Researcher: The nanobody covers a helical surface, rich in arginine, on a FrmR-family DNA-binding regulator from Bacillaceae. Numbering runs sequentially along each chain, with no antibody scheme.

Target: MKYDDNIKNRMKRIQGQISGVLKMMEEEKDCKDVVTQLSAVKSALDRTSALVVSKNLEACIRQADSDENAEKLINEAVNLLVKSR

Starting nanobody: QVQLQESGGGLVQAGGSLRLSCAASGSNVIFVDIGWYRQAPGKQREFVAISQGGITSYAGSVKGRFTISRDNAKNTVYLQMNSLEPEDTAVYYCNVDDLLDMYWGQGTQVTVSA

Modelled complex:
């Protein structure tokens, strides 16, 4: 699967946010502030995972218009989104 | 369609400050994640800061020196940059991250001289 710049830039954001959290830990910031930032990282990861699944599903559905497996592919994508919570 | 316009870049000496602005149209900044990236010559675009559901996050290299804020009434996001260093020299891009896509401004040049 080819990953576009949109997905890659979301990963660059996550990478930067993690570096920010690490700096907060090195500076011994309050744990509530660190956990808040970890929660923001988790949210960004969940959103990126959903986008990866969405892009893959879009490609599969285009092929499935000539195939009766579209419902199965949709159910697999839904399961991936639920598991990535 | 979302349009973003950055302003406030320029030339500044090390230790100085600049404030970047990003005016958004075609989207309400309340409903999106909006932030800043930068790209120095010969380097990859890197994350700087984001305002995400009322939570602000920063890359480690700028944390403590840069502050992101937003004015929802003006549909505008700001990046206050203090204690600037030559390593901060880059084109700074405003970015809106909605559920499906990222949208970018055309960028504003920041140059920090020694």
């Amino acid at each position: 699967m080819k990953y576009d710049d949109n997905i890659k830039n979301r990963m660059k954001r996550i990478q930067g946010q993690i570096s920010g959290v690490l700096k907060m830990m090195e500076e011994e910031k309050d744990c509530k502030d660190v956990v808040t930032q970890l929660s923001a990282v988790k949210s960004a990861l969940d959103r990126t995972s959903a986008l990866v699944v969405s892009k893959n599903l879009e490609a599969c559905i285009r092929q499935a218009d000539s195939d009766e497996n579209a419902e199965k592919l949709i159910n697999e994508a839904v399961n991936l989104l639920v598991k990535s919570r | 369609q979302v349009q973003l316009q950055e302003s406030g870049g320029g030339l500044v000496q090390a230790g100085g400050s600049l404030r970047l602005s990003c005016a958004a149209s075609g989207s309400n900044v309340i409903f999106v994640d909006i932030g800043w990236y930068r790209q120095a010559p010969g380097k990859q675009r890197e994350f700087v800061a984001i305002s995400q559901g009322g939570i602000t996050s920063y890359a480690g290299s700028v944390k403590g020196r840069f502050t992101i804020s937003r004015d929802n009434a003006k549909n505008t996001v700001y990046l206050q940059m203090n204690s600037l260093e030559p390593e901060d020299t880059a084109v700074y891009y405003c970015n809106v991250d909605d559920l499906l896509d990222m949208y970018w401004g055309q960028g504003t040049q920041v140059t920090v001289s020694a």

How do they meet?

Modeller: Nanobody aspartates face target R10, R13 and R47, while CDR2 and the framework lie across target G16, Q17, T36 and Q37. All structures and binding effects here come from computation rather than measurement.

Researcher: Every substitution is in the nanobody. Does T56S + M102T show enhanced predicted affinity over the starting design?

Modeller: No, diminished. T56 in CDR2 hydrogen-bonds to target Q37 through its backbone, which serine could also do. M102 in CDR3 rests against target N6, N9 and R10, and threonine may be too short for that. The variant's placement is uncertain, so this is inference.

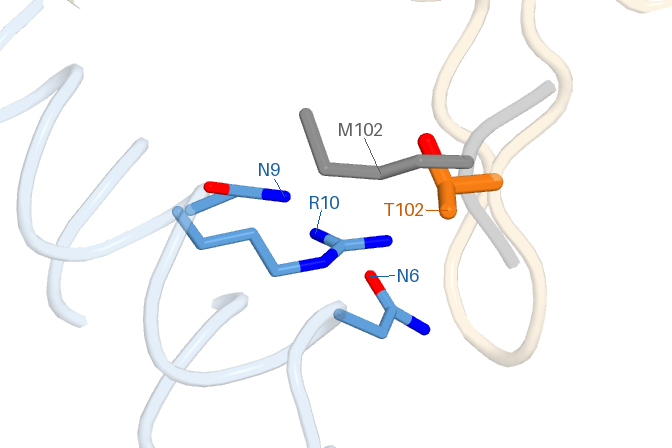
M102T beside target N6, N9 and R10, with the old side chain gray, the new one orange and target residues blue. Dashes in these pictures mark polar contacts in a single prediction; a bond that most other predictions lack is treated as absent in the text.

Researcher: Is D33E + Y58L predicted to be a stronger or weaker binder than the running best, still our starting design?

Modeller: Weaker, with no reliable new contacts to inspect. D33 in CDR1 forms salt bridges with target R13 and R47, while Y58 in CDR2 only grazes the target. Glutamate keeps the charge, but its extra length may misplace it.

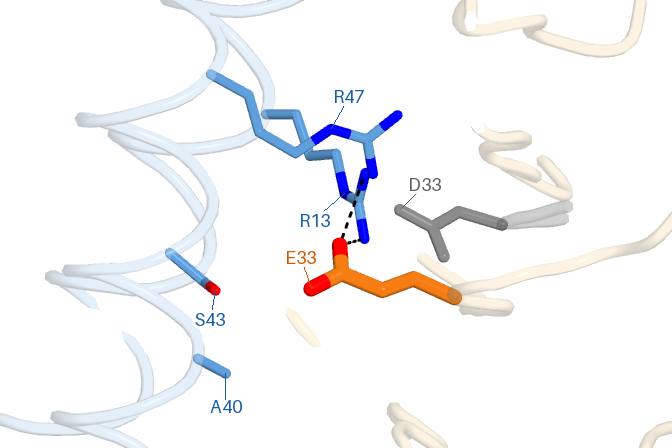
D33E with target R13, A40, S43 and R47.

Researcher: Is predicted binding worse or better with D33H + D98I?

Modeller: Worse, and the binding geometry is unclear. Histidine removes the negative charge facing target R13 and R47. Isoleucine removes another in CDR3, where D98 has a backbone hydrogen bond to target R10. Either loss could matter beside these arginines.

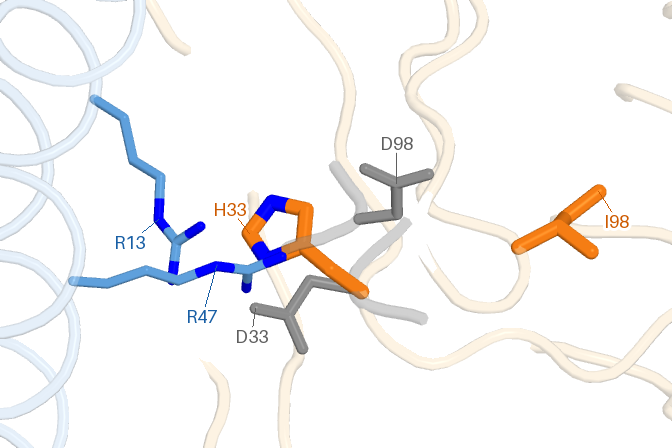
D33H + D98I laid onto the earlier pose, with target R13 and R47.

Researcher: Does S57R + D98N enhance predicted affinity over the running best?

Modeller: No, it diminishes it. The small S57 in CDR2 hydrogen-bonds to target Q17 and Q37, and arginine may crowd that space. D98N also makes the nanobody less negative. Without a dependable structure, I cannot separate the two.

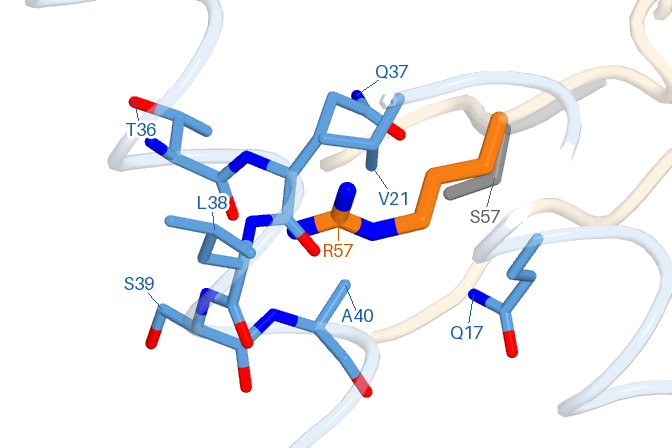
S57R laid onto the earlier pose, with target residues including Q17, T36, Q37 and A40.

Researcher: Is Y58N + D98E expected to bind more strongly or more weakly?

Modeller: Neither, about on par, so the running best stays. Position 58 still just brushes the target, and E98 keeps both the charge and the backbone bond to target R10. Nanobody D33, D97 and L99 gain contacts with the arginines, while K63 loses its bond to target K23. Tyrosine seems dispensable at 58, which casts suspicion back on D33E.

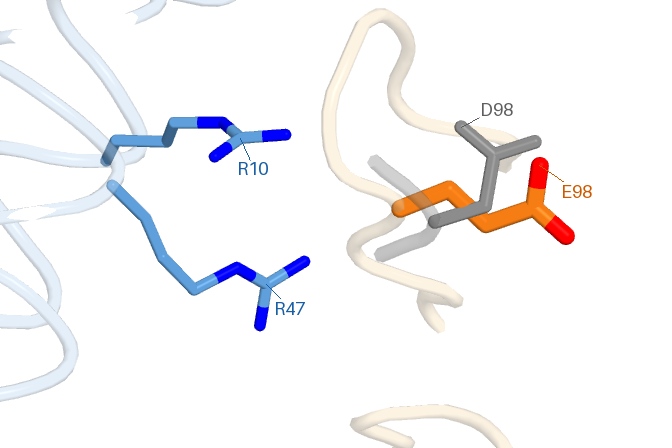
D98E with target R10 and R47.

Researcher: Is modelled binding worse or better with D97N + D101S?

Modeller: Worse, with no trustworthy pose. In CDR3, D97 forms salt bridges with target R10, R13 and R47, and D101 hydrogen-bonds to target N6. Asparagine keeps the shape of D97 without its charge, a plausible cause, although D101S removes an acid too.

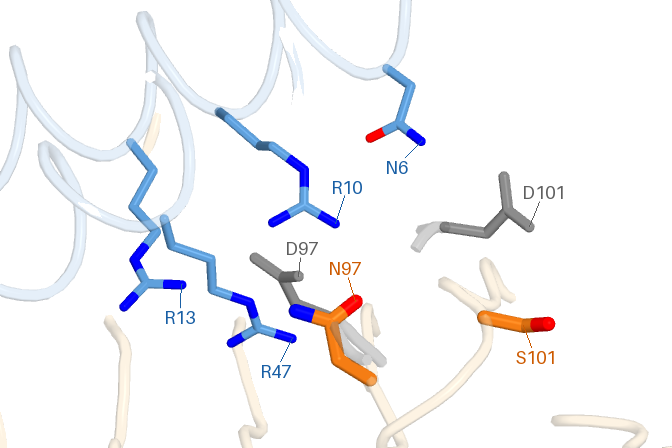
D97N + D101S laid onto the earlier pose, with target N6, R10, R13 and R47.

Researcher: Does S57A + L100I show enhanced predicted affinity?

Modeller: No, diminished, and where it sits is doubtful. Alanine lacks the hydroxyl that S57 offers target Q17 and Q37. L100 in CDR3 bonds to target N6 through its backbone, which isoleucine could preserve, so I suspect the missing hydroxyl.

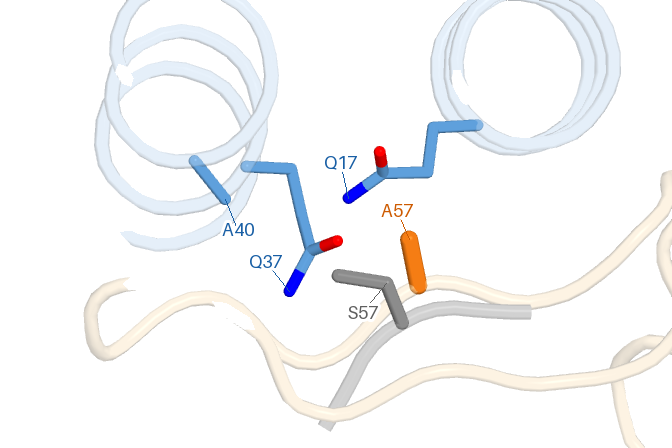
S57A laid onto the earlier pose, with target Q17, Q37 and A40.

Researcher: Is L99I + D101G a stronger or weaker binder in the predictions?

Modeller: Weaker. L99 in CDR3 only skims target R10 and R47. Glycine at 101 removes the side chain that bonds to target N6 and may loosen the loop, but the new arrangement is too uncertain to confirm that.

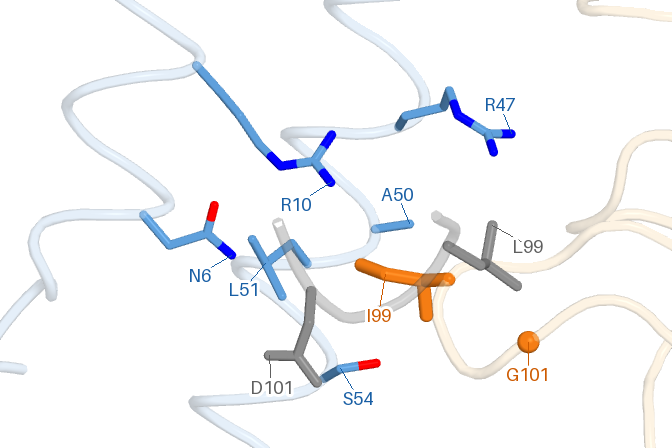
L99I + D101G with target residues including N6, R10 and R47.

Researcher: Is binding expected to be worse or better with T56S + L100F?

Modeller: Neither; essentially unchanged, so both are set aside. S56 retains the backbone bond to target Q37. F100 loses the one to target N6 and makes only glancing contact. Since T56S is tolerated here, M102T becomes the likelier cause of the first trial's loss.

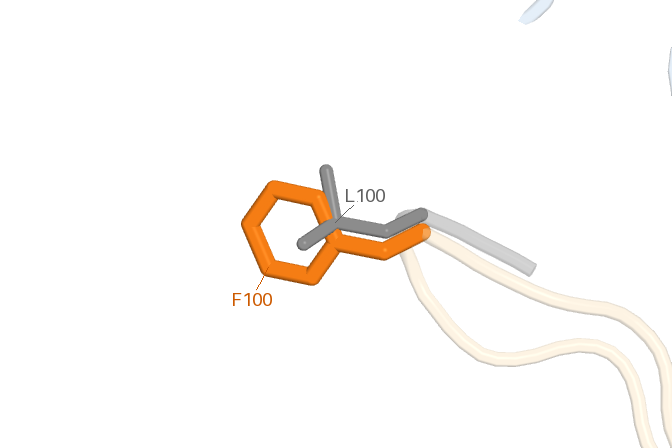
L100F, with no target residue close enough to be drawn.

Researcher: Does D97Q + D98E enhance computed affinity?

Modeller: No, it diminishes it, leaving the pose unresolved. D98E is tolerated alongside Y58N, which points to D97Q. Glutamine can hydrogen-bond, but it cannot replace the salt bridges to target R10, R13 and R47.

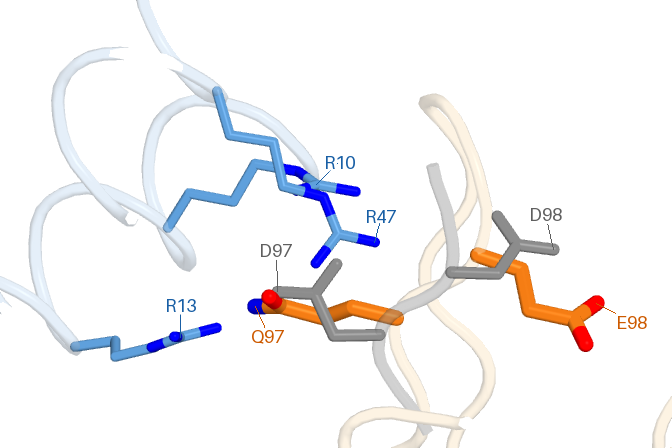
D97Q + D98E laid onto the earlier pose, with target R10, R13 and R47.

Researcher: Is Q52E + A59T predicted to be stronger or weaker than the running best?

Modeller: Stronger, and it becomes the running best. Both positions are in CDR2. Q52 hydrogen-bonds to target R13 and S43 and rests on A40, whereas E52 forms salt bridges with R13 and R47. T59 keeps alanine's contact with target G16 and adds a hydrogen bond to S19. The added charge and the added hydroxyl could each contribute.

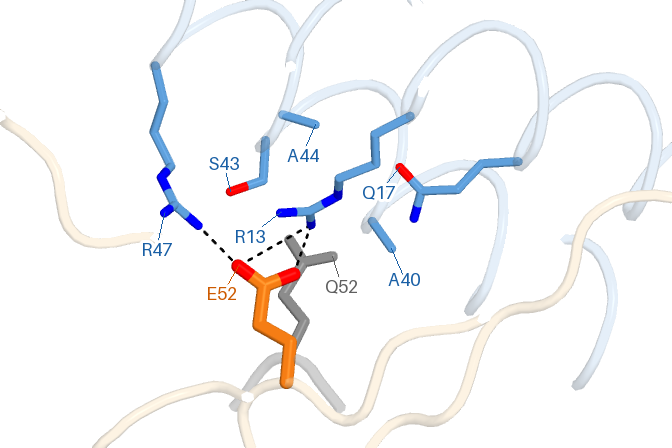
Q52E with target residues including R13, A40, S43 and R47.

Researcher: On that background, is predicted binding worse or better with L99K + L100I?

Modeller: Better, so both carry forward. Position 99 trades a backbone bond to target R10 for packing against R47. The backbone at 100 now bonds to target R10 as well as N6. Lysine's positive charge beside R47 should be unfavorable, so the contacts explain the gain only partly. L100I appearing here also strengthens the earlier suspicion of S57A.

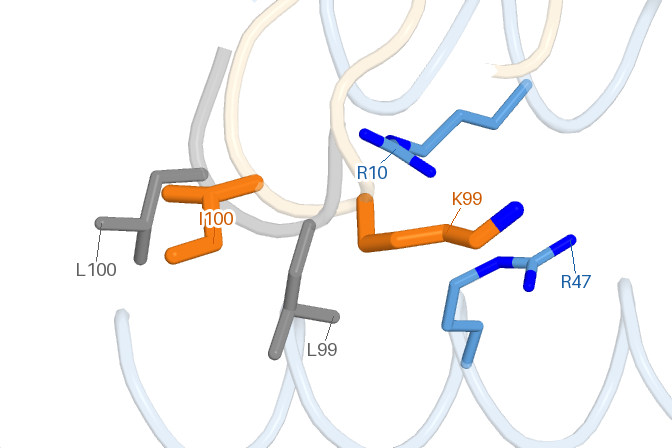
L99K + L100I with target R10 and R47.

Researcher: Does T59Q + D97Q show enhanced predicted affinity over this running best?

Modeller: No, greatly diminished, with no credible placement. D97Q gives up the salt bridge that D97 makes to target R10 in this design. Glutamine at 59 may also be too long to nestle against target G16 and bond to S19 as threonine does.

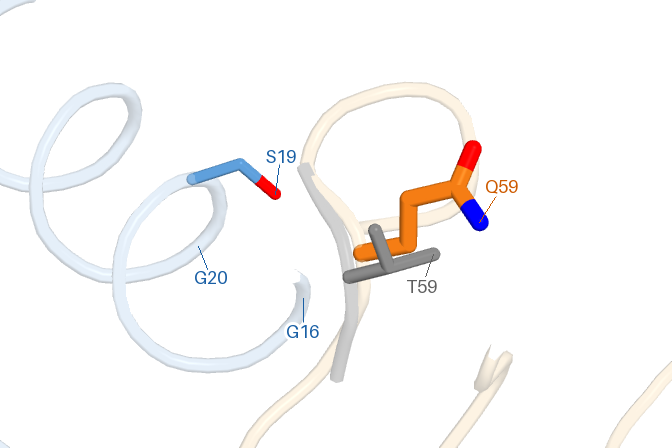
T59Q laid onto the earlier pose, with target G16, S19 and G20.

Researcher: Is I50N + I55L a stronger or weaker binder as modelled?

Modeller: Neither, roughly level, and it is not kept. In CDR2, I50 lies against target R13, which N50 hardly reaches, and nanobody E52 loses its salt bridge to that arginine. L55 covers target T36 as isoleucine does. The contacts don't show why those losses cost so little.

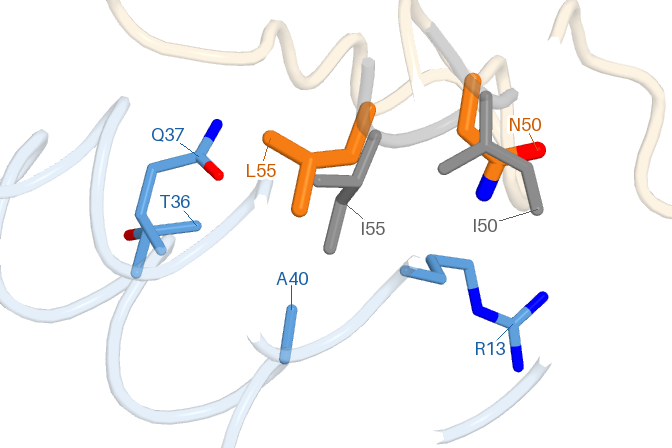
I50N + I55L with target R13, T36, Q37 and A40.

Researcher: Is predicted binding worse or better with D33Q + M102G?

Modeller: Far worse, and the complex is poorly defined. Q33 cannot form salt bridges with target R13 and R47, and G102 has no side chain to lay against target N9 and R10. Charge pairing and packing go together here, so either could be responsible.

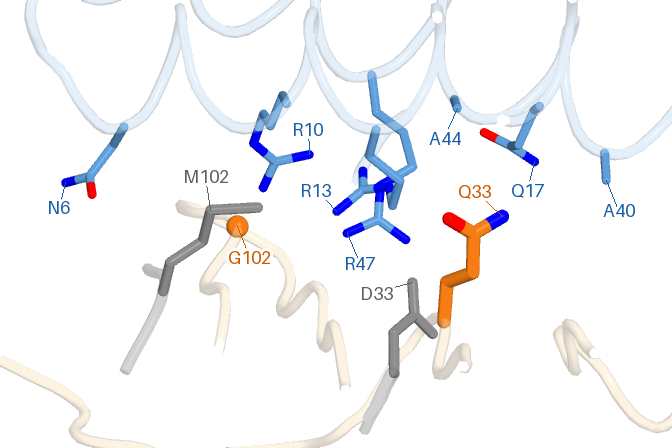
D33Q + M102G with target residues including N6, R10, R13 and R47.

Researcher: Does I34M + I55L enhance predicted affinity over the running best?

Modeller: Yes, and both are kept. Position 34 in CDR1 has no consistent target contact before or after, and position 55 stays against target T36. Nanobody Y37 gains packing on target N9, and K63 on target K23, while S57 loses its hydrogen bond to target Q17. An indirect shift in fit is possible, but the contacts single out neither substitution.

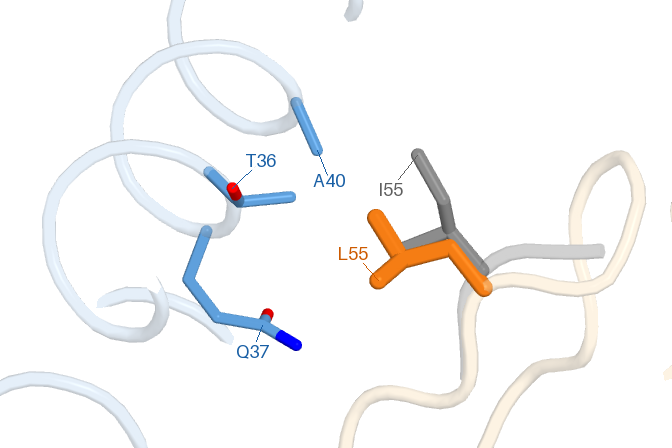
I55L with target T36, Q37 and A40.

Researcher: Which design is best overall?

Modeller: That last one, carrying I34M + Q52E + I55L + A59T + L99K + L100I. It is predicted to bind far better than the start, with moderate confidence in its interface.

Final nanobody: QVQLQESGGGLVQAGGSLRLSCAASGSNVIFVDMGWYRQAPGKQREFVAISEGGLTSYTGSVKGRFTISRDNAKNTVYLQMNSLEPEDTAVYYCNVDDKIDMYWGQGTQVTVSA

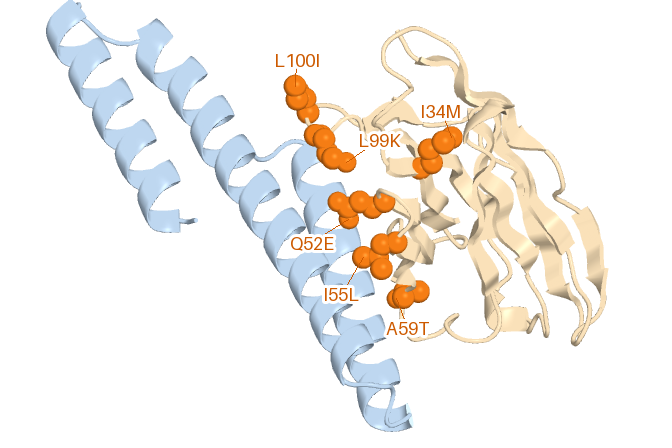
The whole final complex, target pale blue and nanobody pale orange, with side chains that differ from the start as orange spheres.

Researcher: What does this target want from a binder?

Modeller: The predictions favor acidic side chains facing target R10, R13 and R47: aspartate at nanobody positions 33 and 97, and glutamate at 52. They favor small hydroxyl-bearing residues at 57 and 59, reaching target Q37 and S19. Nonpolar packing surrounds these, with nanobody F47 over target R13, G16 and Q17, L55 on target T36, and M102 and W104 near target N9. Nanobody positions 56 and 100 bond through the backbone and tolerate some variety.

The predictions argue against replacing D33 or D97, shortening M102, removing the acid at 98 or 101, and putting long side chains at 57 or 59. Every trial pairs two substitutions, so these preferences for individual positions remain inferences.